# Side-chain swaps in a minibinder against a Hahella acetyltransferase

A tryptophan on one of the target's helices was the most distinctive residue of the site, flanked by threonine, valine and several long polar side chains. The target was the histone acetyltransferase HPA2/related acetyltransferase from Hahella, and the binder was a 63-residue miniprotein.

Target sequence: MNANTDVYFRESDDQSFAERVIRESMAEYFNKYEVEWTPERVSKYWGDHENYDIFYREEKVGVLRLAFDEEACIVRDMHVLPAYRNLGVGSQAIQRAFTAAWVRELPSVRLKTFVCNPSKNLYRRHGFALVDRKDNLILMEKKVD

Starting binder: MRKLRFTRAELRRLAREFGPDFAFAVRAVISIADRDPDGRYVFTRSLNPELFDALLRVEERRA

Here is the predicted structure of the unmutated complex.
């Protein structure tokens, strides 16, 4: 129950929405780097992830998909529809990832993003540091406090 | 003023029980809460009234 904010999250059962948002948000990068992406990448791992729909003022505006290993909460997907960017949605999603890690006693949150993706600036503003780079992908990490 | 004290482990356990919205609120408040010498987080109602009232109900059930 999140009545005091415009941004809230609900456990998703809408794989089709997640697939569409990911495809549309990442199409430029998939084409540029010749990445073959299929909806199976979402459906195959759906049960292994925590999947959230993101809402802004009653509109479904994005997805947040989290995975976990022994060291970190992994942000698999965090995407917001273009019309709803710059409204604090990404910042709230990042805090949800830290909360998920904290509850599980995991020491960090990690993600990979393409080096040319401006989302790295959002992550830097939230204290993520670049910790590795392979080709066009960077690994970013912040410790949970 | 009434103060409630919880360890990090107790708060994490409660966060698991009450779900992600409660967990988010707890984590936000502990980022600014005082700590006592034993490391417990000290909650006052002014930090977050709804969270405090929920935690007070937990404390009262412990007798």
């Amino acid at each position: 129950m999140n009545a005091n904010t415009d941004v809230y999250f609900r456990e998703s059962d809408d794989q089709s929405f997640a697939e569409r948002v990911i495809r549309e948000s990442m199409a430029e990068y998939f084409n540029k780097y010749e990445v073959e992406w299929t909806p199976e990448r979402v459906s195959k791992y759906w049960g292994d992830h925590e999947n959230y729909d993101i809402f802004y003022r009653e509109e479904k505006v994005g997805v947040l998909r989290l995975a976990f290993d022994e060291e970190a909460c992994i942000v698999r997907d965090m995407h917001v529809l273009p019309a709803y960017r710059n409204l604090g949605v990404g910042s709230q999603a990042i805090q949800r990832a830290f909360t998920a890690a904290w509850v599980r006693e995991l020491p960090s949150v990690r993600l990979k993003t393409f080096v040319c993706n401006p989302s790295k600036n959002l992550y830097r503003r939230h204290g993520f540091a670049l910790v590795d780079r392979k080709d066009n992908l960077i690994l970013m990490e912040k410790k949970v406090d | 003023m009434r103060k409630l004290r919880f360890t990090r482990a107790e708060l994490r356990r409660l966060a698991r029980e009450f779900g992600p919205d409660f967990a988010f609120a707890v984590r936000a408040v502990i980022s600014i809460a005082d700590r006592d010498p034993d490391g417990r987080y000290v909650f006052t109602r002014s930090l977050n009234p709804e969270l405090f009232d929920a935690l007070l109900r937990v404390e009262e059930r412990r007798a």

All structures and binding outcomes here were computed, and none was measured. The starting binder's first two helices met this tryptophan, Trp102, and the target's nearby Gln95, Arg96, Phe98, Thr99, Val103 and Glu105. In each round, swaps were made in the best binder so far, the incumbent, and the result was compared with it.

## Ala23Trp

Ala23Trp likely made a far poorer binder than the starting design. In the binder's second helix, Ala23 had only grazed target Thr99, Trp102 and Val103. With tryptophan, the complex could not be modelled reliably, perhaps because the large ring had no room between the helices. The swap was dropped.

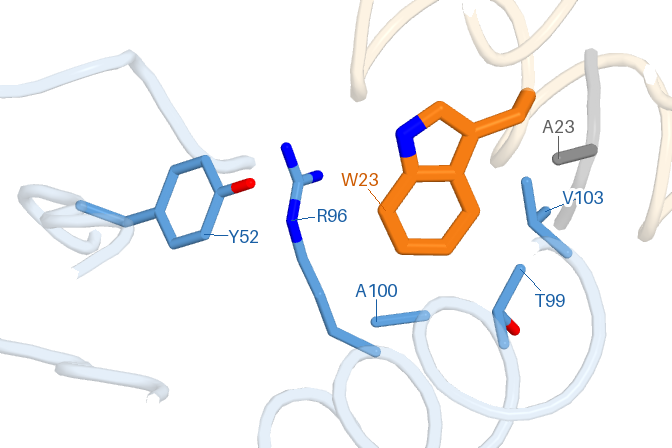
Ala23Trp near target Arg96, Thr99 and Val103, with the old side chain in gray, the new one in orange and target residues in blue. In every panel, a dashed line is a polar contact in that particular model; the discussion ignores those that don't recur across predictions.

## Ile30Met

Ile30Met raised the predicted affinity and was kept. Further along the second helix, isoleucine had just reached target Trp102, whereas methionine lay against it. The longer, flexible side chain probably fitted the ring better, although binder Val26 lost its own contact there.

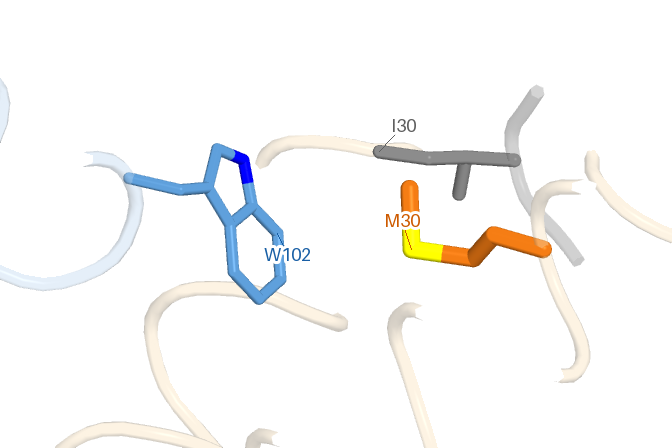
Ile30Met beside target Trp102.

## Arg27Tyr

The binder with Arg27Tyr was a stronger predicted hit and became the incumbent. From the second helix, arginine had contacted target Met1, Phe98, Thr99 and Trp102 and hydrogen-bonded to Gln95. Tyrosine retained the Phe98, Thr99 and Trp102 contacts, and its ring plausibly suited this largely nonpolar patch. Binder Val26 returned to Trp102, while binder Arg16 and Phe24 lost packing against target Val103 and Thr99, respectively.

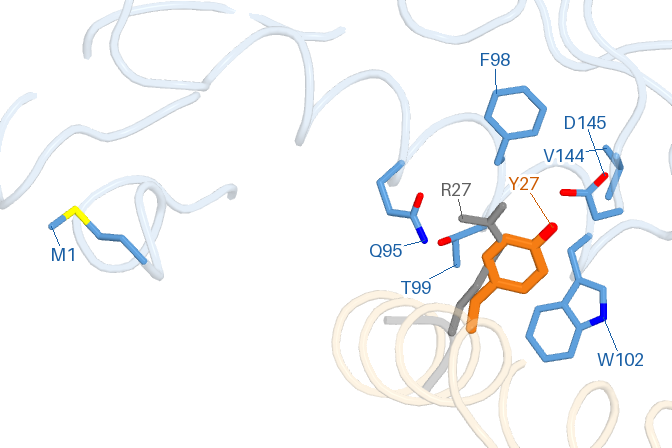
Arg27Tyr among target residues including Gln95, Phe98, Thr99 and Trp102.

## Ala23Asp

Ala23Asp likely gave a much poorer binder than the incumbent and was discarded. Aspartate pressed against target Thr99 and formed a salt bridge with Arg96, but binder Asp21 lost its bridge to that arginine. The ion pair had only moved, and a larger, charged group may have been costly in so confined a space.

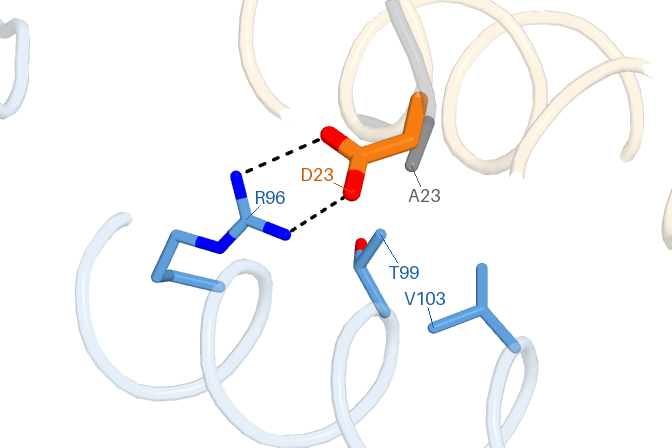
Ala23Asp with target Arg96, Thr99 and Val103.

## Ala28Thr

With Ala28Thr, computed affinity rose, and the swap was carried forward. Alanine in the second helix had scarcely met target Gln95, whereas threonine hydrogen-bonded to it. A short polar side chain appeared well matched to the glutamine amide.

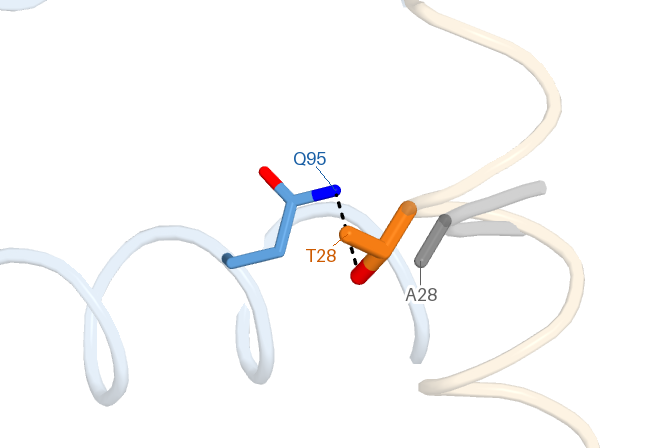
Ala28Thr beside target Gln95.

## Phe18Tyr

Phe18Tyr yielded a predicted hit comparable to the incumbent and was not adopted. At this first-helix position, neither ring made lasting contact with the target, so the added hydroxyl had no partner there.

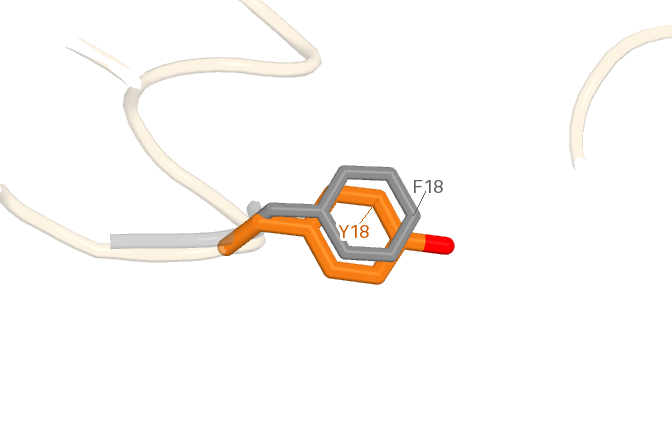
Phe18Tyr, with no target residue close enough to be drawn.

## Ser46Glu

Ser46Glu likely left the binder on par with the incumbent. Neither serine nor glutamate in this binder loop engaged the target steadily, which probably explained why the new charge mattered little. Serine stayed.

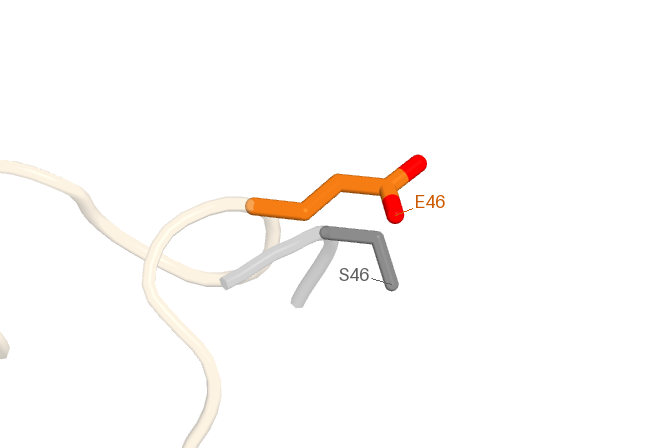
Ser46Glu, with no target residue near enough to show.

## Ala23Val

Ala23Val sharply lowered the predicted affinity and was rejected. Alanine's light contact with target Thr99, Trp102 and Val103 gave way to a complex with no dependable placement of the binder. Even a small branched side chain failed, which suggested that those light contacts marked a tight fit with little space to fill.

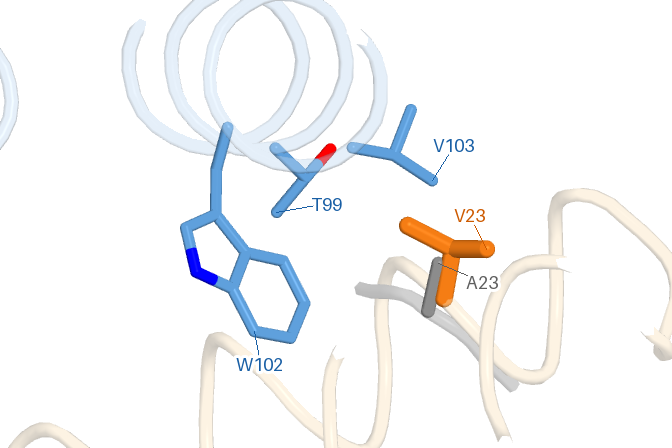
Ala23Val facing target Thr99, Trp102 and Val103.

## Arg16Phe

The Arg16Phe binder was a comparable hit in the predictions, so arginine remained. From the first helix, arginine had lain against target Val103, hydrogen-bonded to its backbone and formed a salt bridge with Glu105. Phenylalanine kept only the nonpolar contact, while binder Arg12 shifted its backbone hydrogen bond from target Trp102 to Val103. The polar contacts at position 16 thus seemed dispensable in this setting.

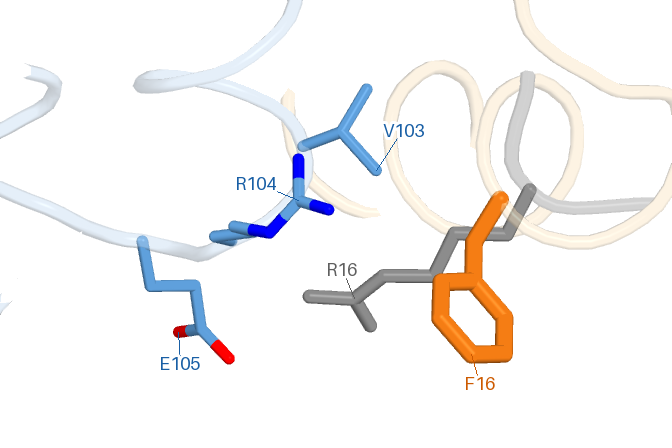
Arg16Phe near target Val103, Arg104 and Glu105.

## Val26Asn

Val26Asn likely produced a far weaker binder and was dropped. Valine in the second helix had rested on target Trp102, but asparagine only brushed it, and binder Arg12 lost its hydrogen bond to the Trp102 backbone. The polar amide may have been a poor neighbour for the ring, or may have unsettled the nearby contacts.

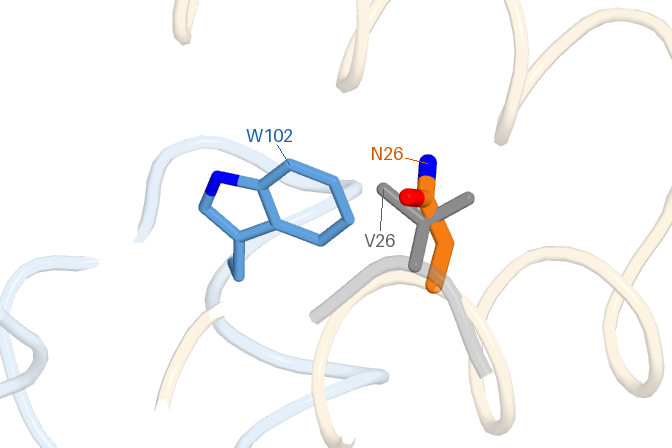
Val26Asn beside target Trp102.

## Leu11Phe

Under Leu11Phe, modelled affinity fell steeply, and leucine was retained. Both side chains lay against target Trp102 from the first helix, so the contacts did not explain the loss. The larger, stiffer ring may have fitted less well.

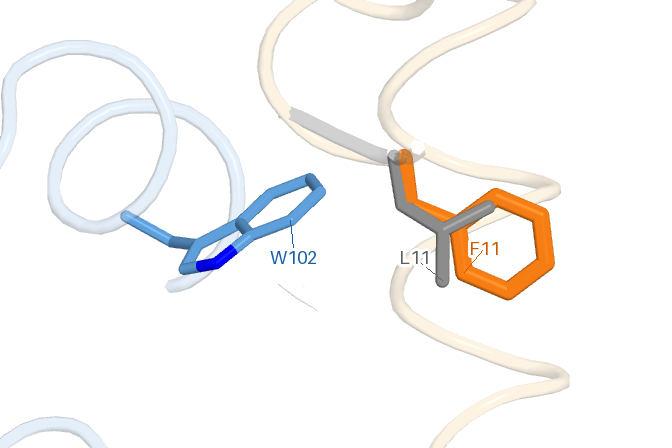
Leu11Phe beside target Trp102.

## Arg8Gln/Arg16Lys/Phe24Met

The binder with Arg8Gln/Arg16Lys/Phe24Met was a stronger predicted hit, and all three swaps entered the incumbent. In the first helix, Arg8 had hydrogen-bonded to the backbone of target Asp145, whereas glutamine lay against Trp102 and hydrogen-bonded to it. Lys16 preserved the contact with target Val103 and the salt bridge to Glu105, but not the backbone hydrogen bond.

In the second helix, Phe24 had contacted target Gln95 and Arg96, and the more flexible methionine also reached Phe9, Gln92 and Thr99. Binder Pro20 gained contact with target Arg96. The gain could not be assigned to any one swap.

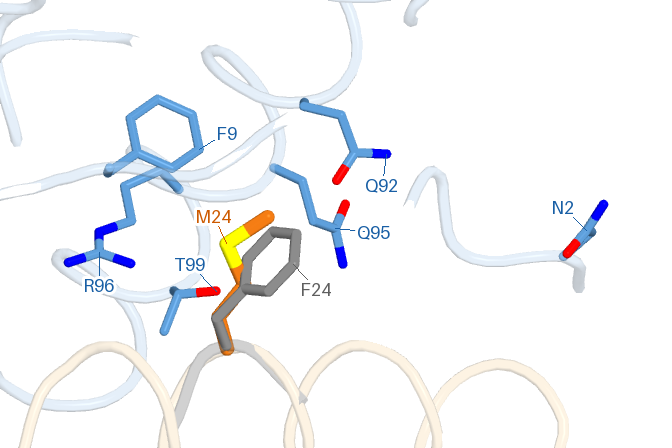
Phe24Met among target residues including Phe9, Gln92, Gln95, Arg96 and Thr99.

## Arg12Phe/Lys16Phe/Met24Glu

Arg12Phe/Lys16Phe/Met24Glu likely made a much poorer binder and was discarded. No trustworthy binding arrangement emerged. The swaps removed Arg12, which had hydrogen-bonded to the target's Trp102 backbone and contacted Trp102, Val103 and Glu105. They also eliminated the Lys16 salt bridge and put a charge where Met24 had packed broadly. Phenylalanine at 16 had been tolerated earlier, making the other swaps likelier causes, though neither was isolated.

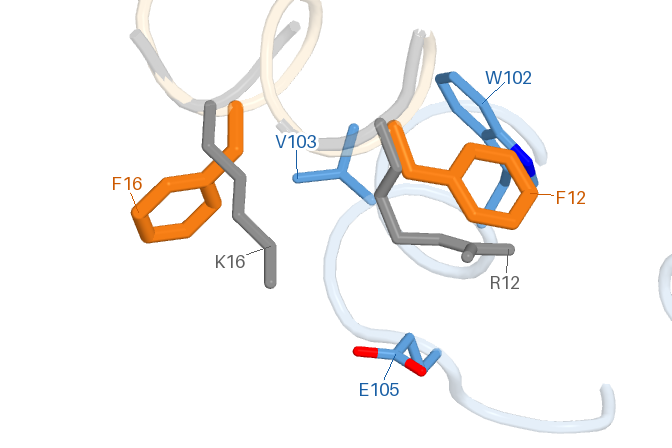
Arg12Phe and Lys16Phe, laid onto the earlier design's pose, near target Trp102, Val103 and Glu105.

## Arg12Ala/Pro20Ser/Thr28Gln

Arg12Ala/Pro20Ser/Thr28Gln greatly lowered the expected affinity and was not kept. Ala12 had only faint contact with target Trp102 in place of arginine's network. Ser20 hydrogen-bonded to target Arg96, where proline had packed, and Gln28 merely skimmed target Gln92 and Gln95, losing threonine's hydrogen bond. Binder Gln8 also left Trp102, and Met24 left target Phe9. This round alone could not apportion the loss.

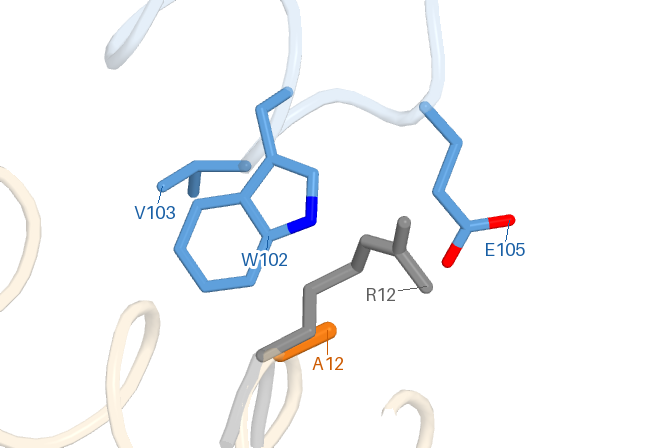
Arg12Ala near target Trp102, Val103 and Glu105.

## Glu50Arg

Glu50Arg gave a hit computed to match the incumbent and was not adopted. Neither residue at this position in the binder's third helix held any contact with the target, consistent with the charge reversal having little effect.

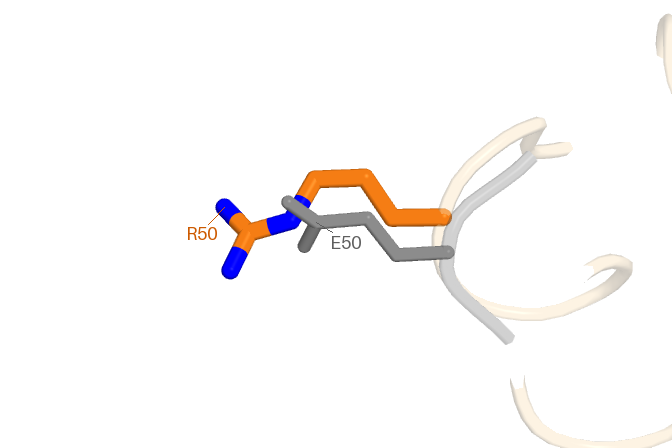
Glu50Arg, with no target residue within drawing range.

## Gln8Arg/Arg12Met/Ala23Leu

Gln8Arg/Arg12Met/Ala23Leu likely made a far poorer binder and was rejected. The complex could not be predicted with confidence. The swaps removed the side chains through which Gln8 and Arg12 had hydrogen-bonded to target Trp102, and they enlarged position 23. Crowding by leucine would fit the earlier results there, but its share was unknown.

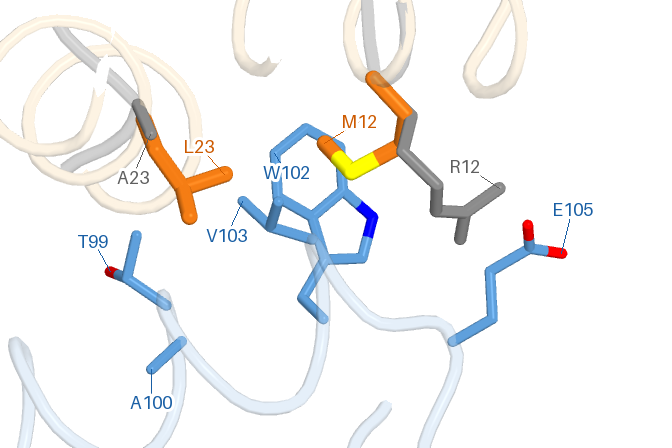
Arg12Met and Ala23Leu, laid onto the earlier design's pose, near target Thr99, Ala100, Trp102, Val103 and Glu105.

## Val26Thr

Val26Thr neither raised nor lowered the predicted affinity appreciably, so valine stayed. Threonine made only slight contact with target Trp102, while binder Phe22 and Ala25 gained contact with target Met1. Asparagine had loosened the Trp102 contact too, so that loosening alone did not explain its large penalty. Threonine may have been tolerated because it preserved valine's branched shape.

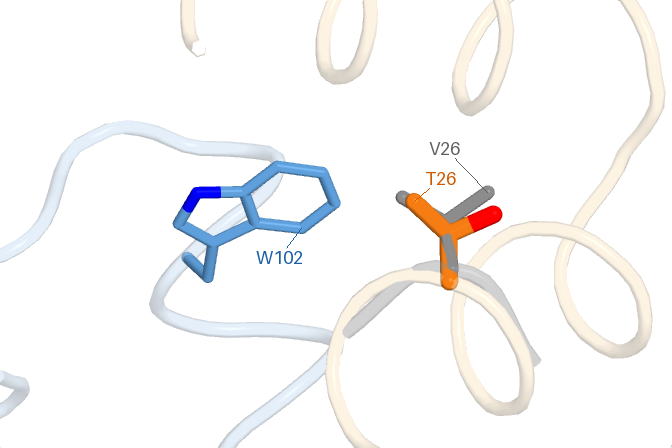
Val26Thr beside target Trp102.

## Arg12Ala

The binder with Arg12Ala alone was a far weaker predicted hit and was dropped. Alanine lost the hydrogen bond to the target's Trp102 backbone and the contacts with Val103 and Glu105, and it scarcely reached Trp102. Binder Gln8 again lost its hold on that tryptophan, suggesting that arginine also supported its neighbour. This swap could by itself have accounted for the loss with Arg12Ala/Pro20Ser/Thr28Gln.

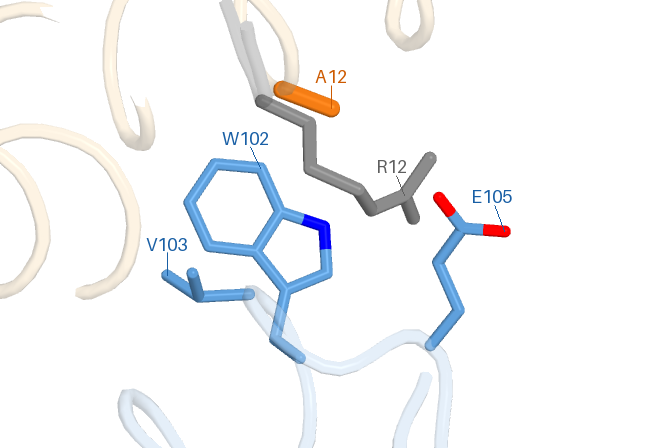
Arg12Ala as a single swap, with target Trp102, Val103 and Glu105.

## The final design

The best design carried Arg8Gln/Arg16Lys/Phe24Met/Arg27Tyr/Ala28Thr/Ile30Met. It was predicted to bind far better than the starting binder, with a confidently modelled interface.

Final binder: MRKLRFTQAELRRLAKEFGPDFAMAVYTVMSIADRDPDGRYVFTRSLNPELFDALLRVEERRA

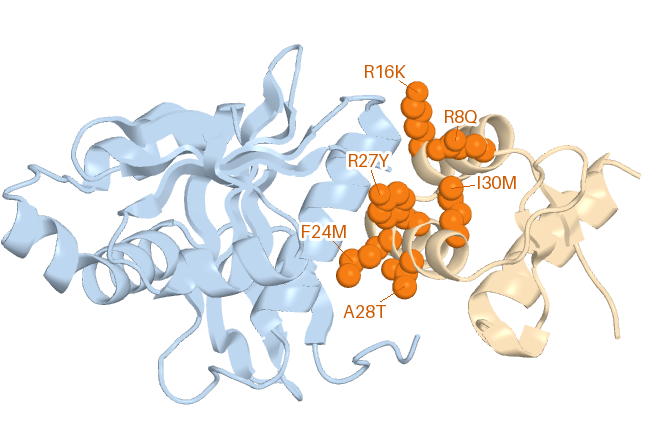
The final complex, with the target in pale blue, the binder in pale orange and side chains that differ from the start as orange spheres.

## What the target wanted

The predictions favored surrounding target Trp102 with well-fitted side chains: binder Leu11, Ala15, Val26 and Met30, together with an aromatic Tyr27 that also covered target Phe98, Thr99 and Val144. They favored a long, hydrogen-bonding arginine at binder position 12 to hold the Trp102 backbone, and a short polar threonine at 28 for target Gln95.

Binder Gln8 at Trp102 and a flexible Met24 across target Phe9, Gln92, Gln95, Arg96 and Thr99 were supported only as a group with Lys16. Binder Asp21 paired with target Arg96 but was never varied. Position 16 was permissive, and the swaps away from the interface at 18, 46 and 50 made little difference.

The changes to avoid, by these predictions, were enlarging Ala23, replacing Arg12, and introducing phenylalanine at 11 or asparagine at 26.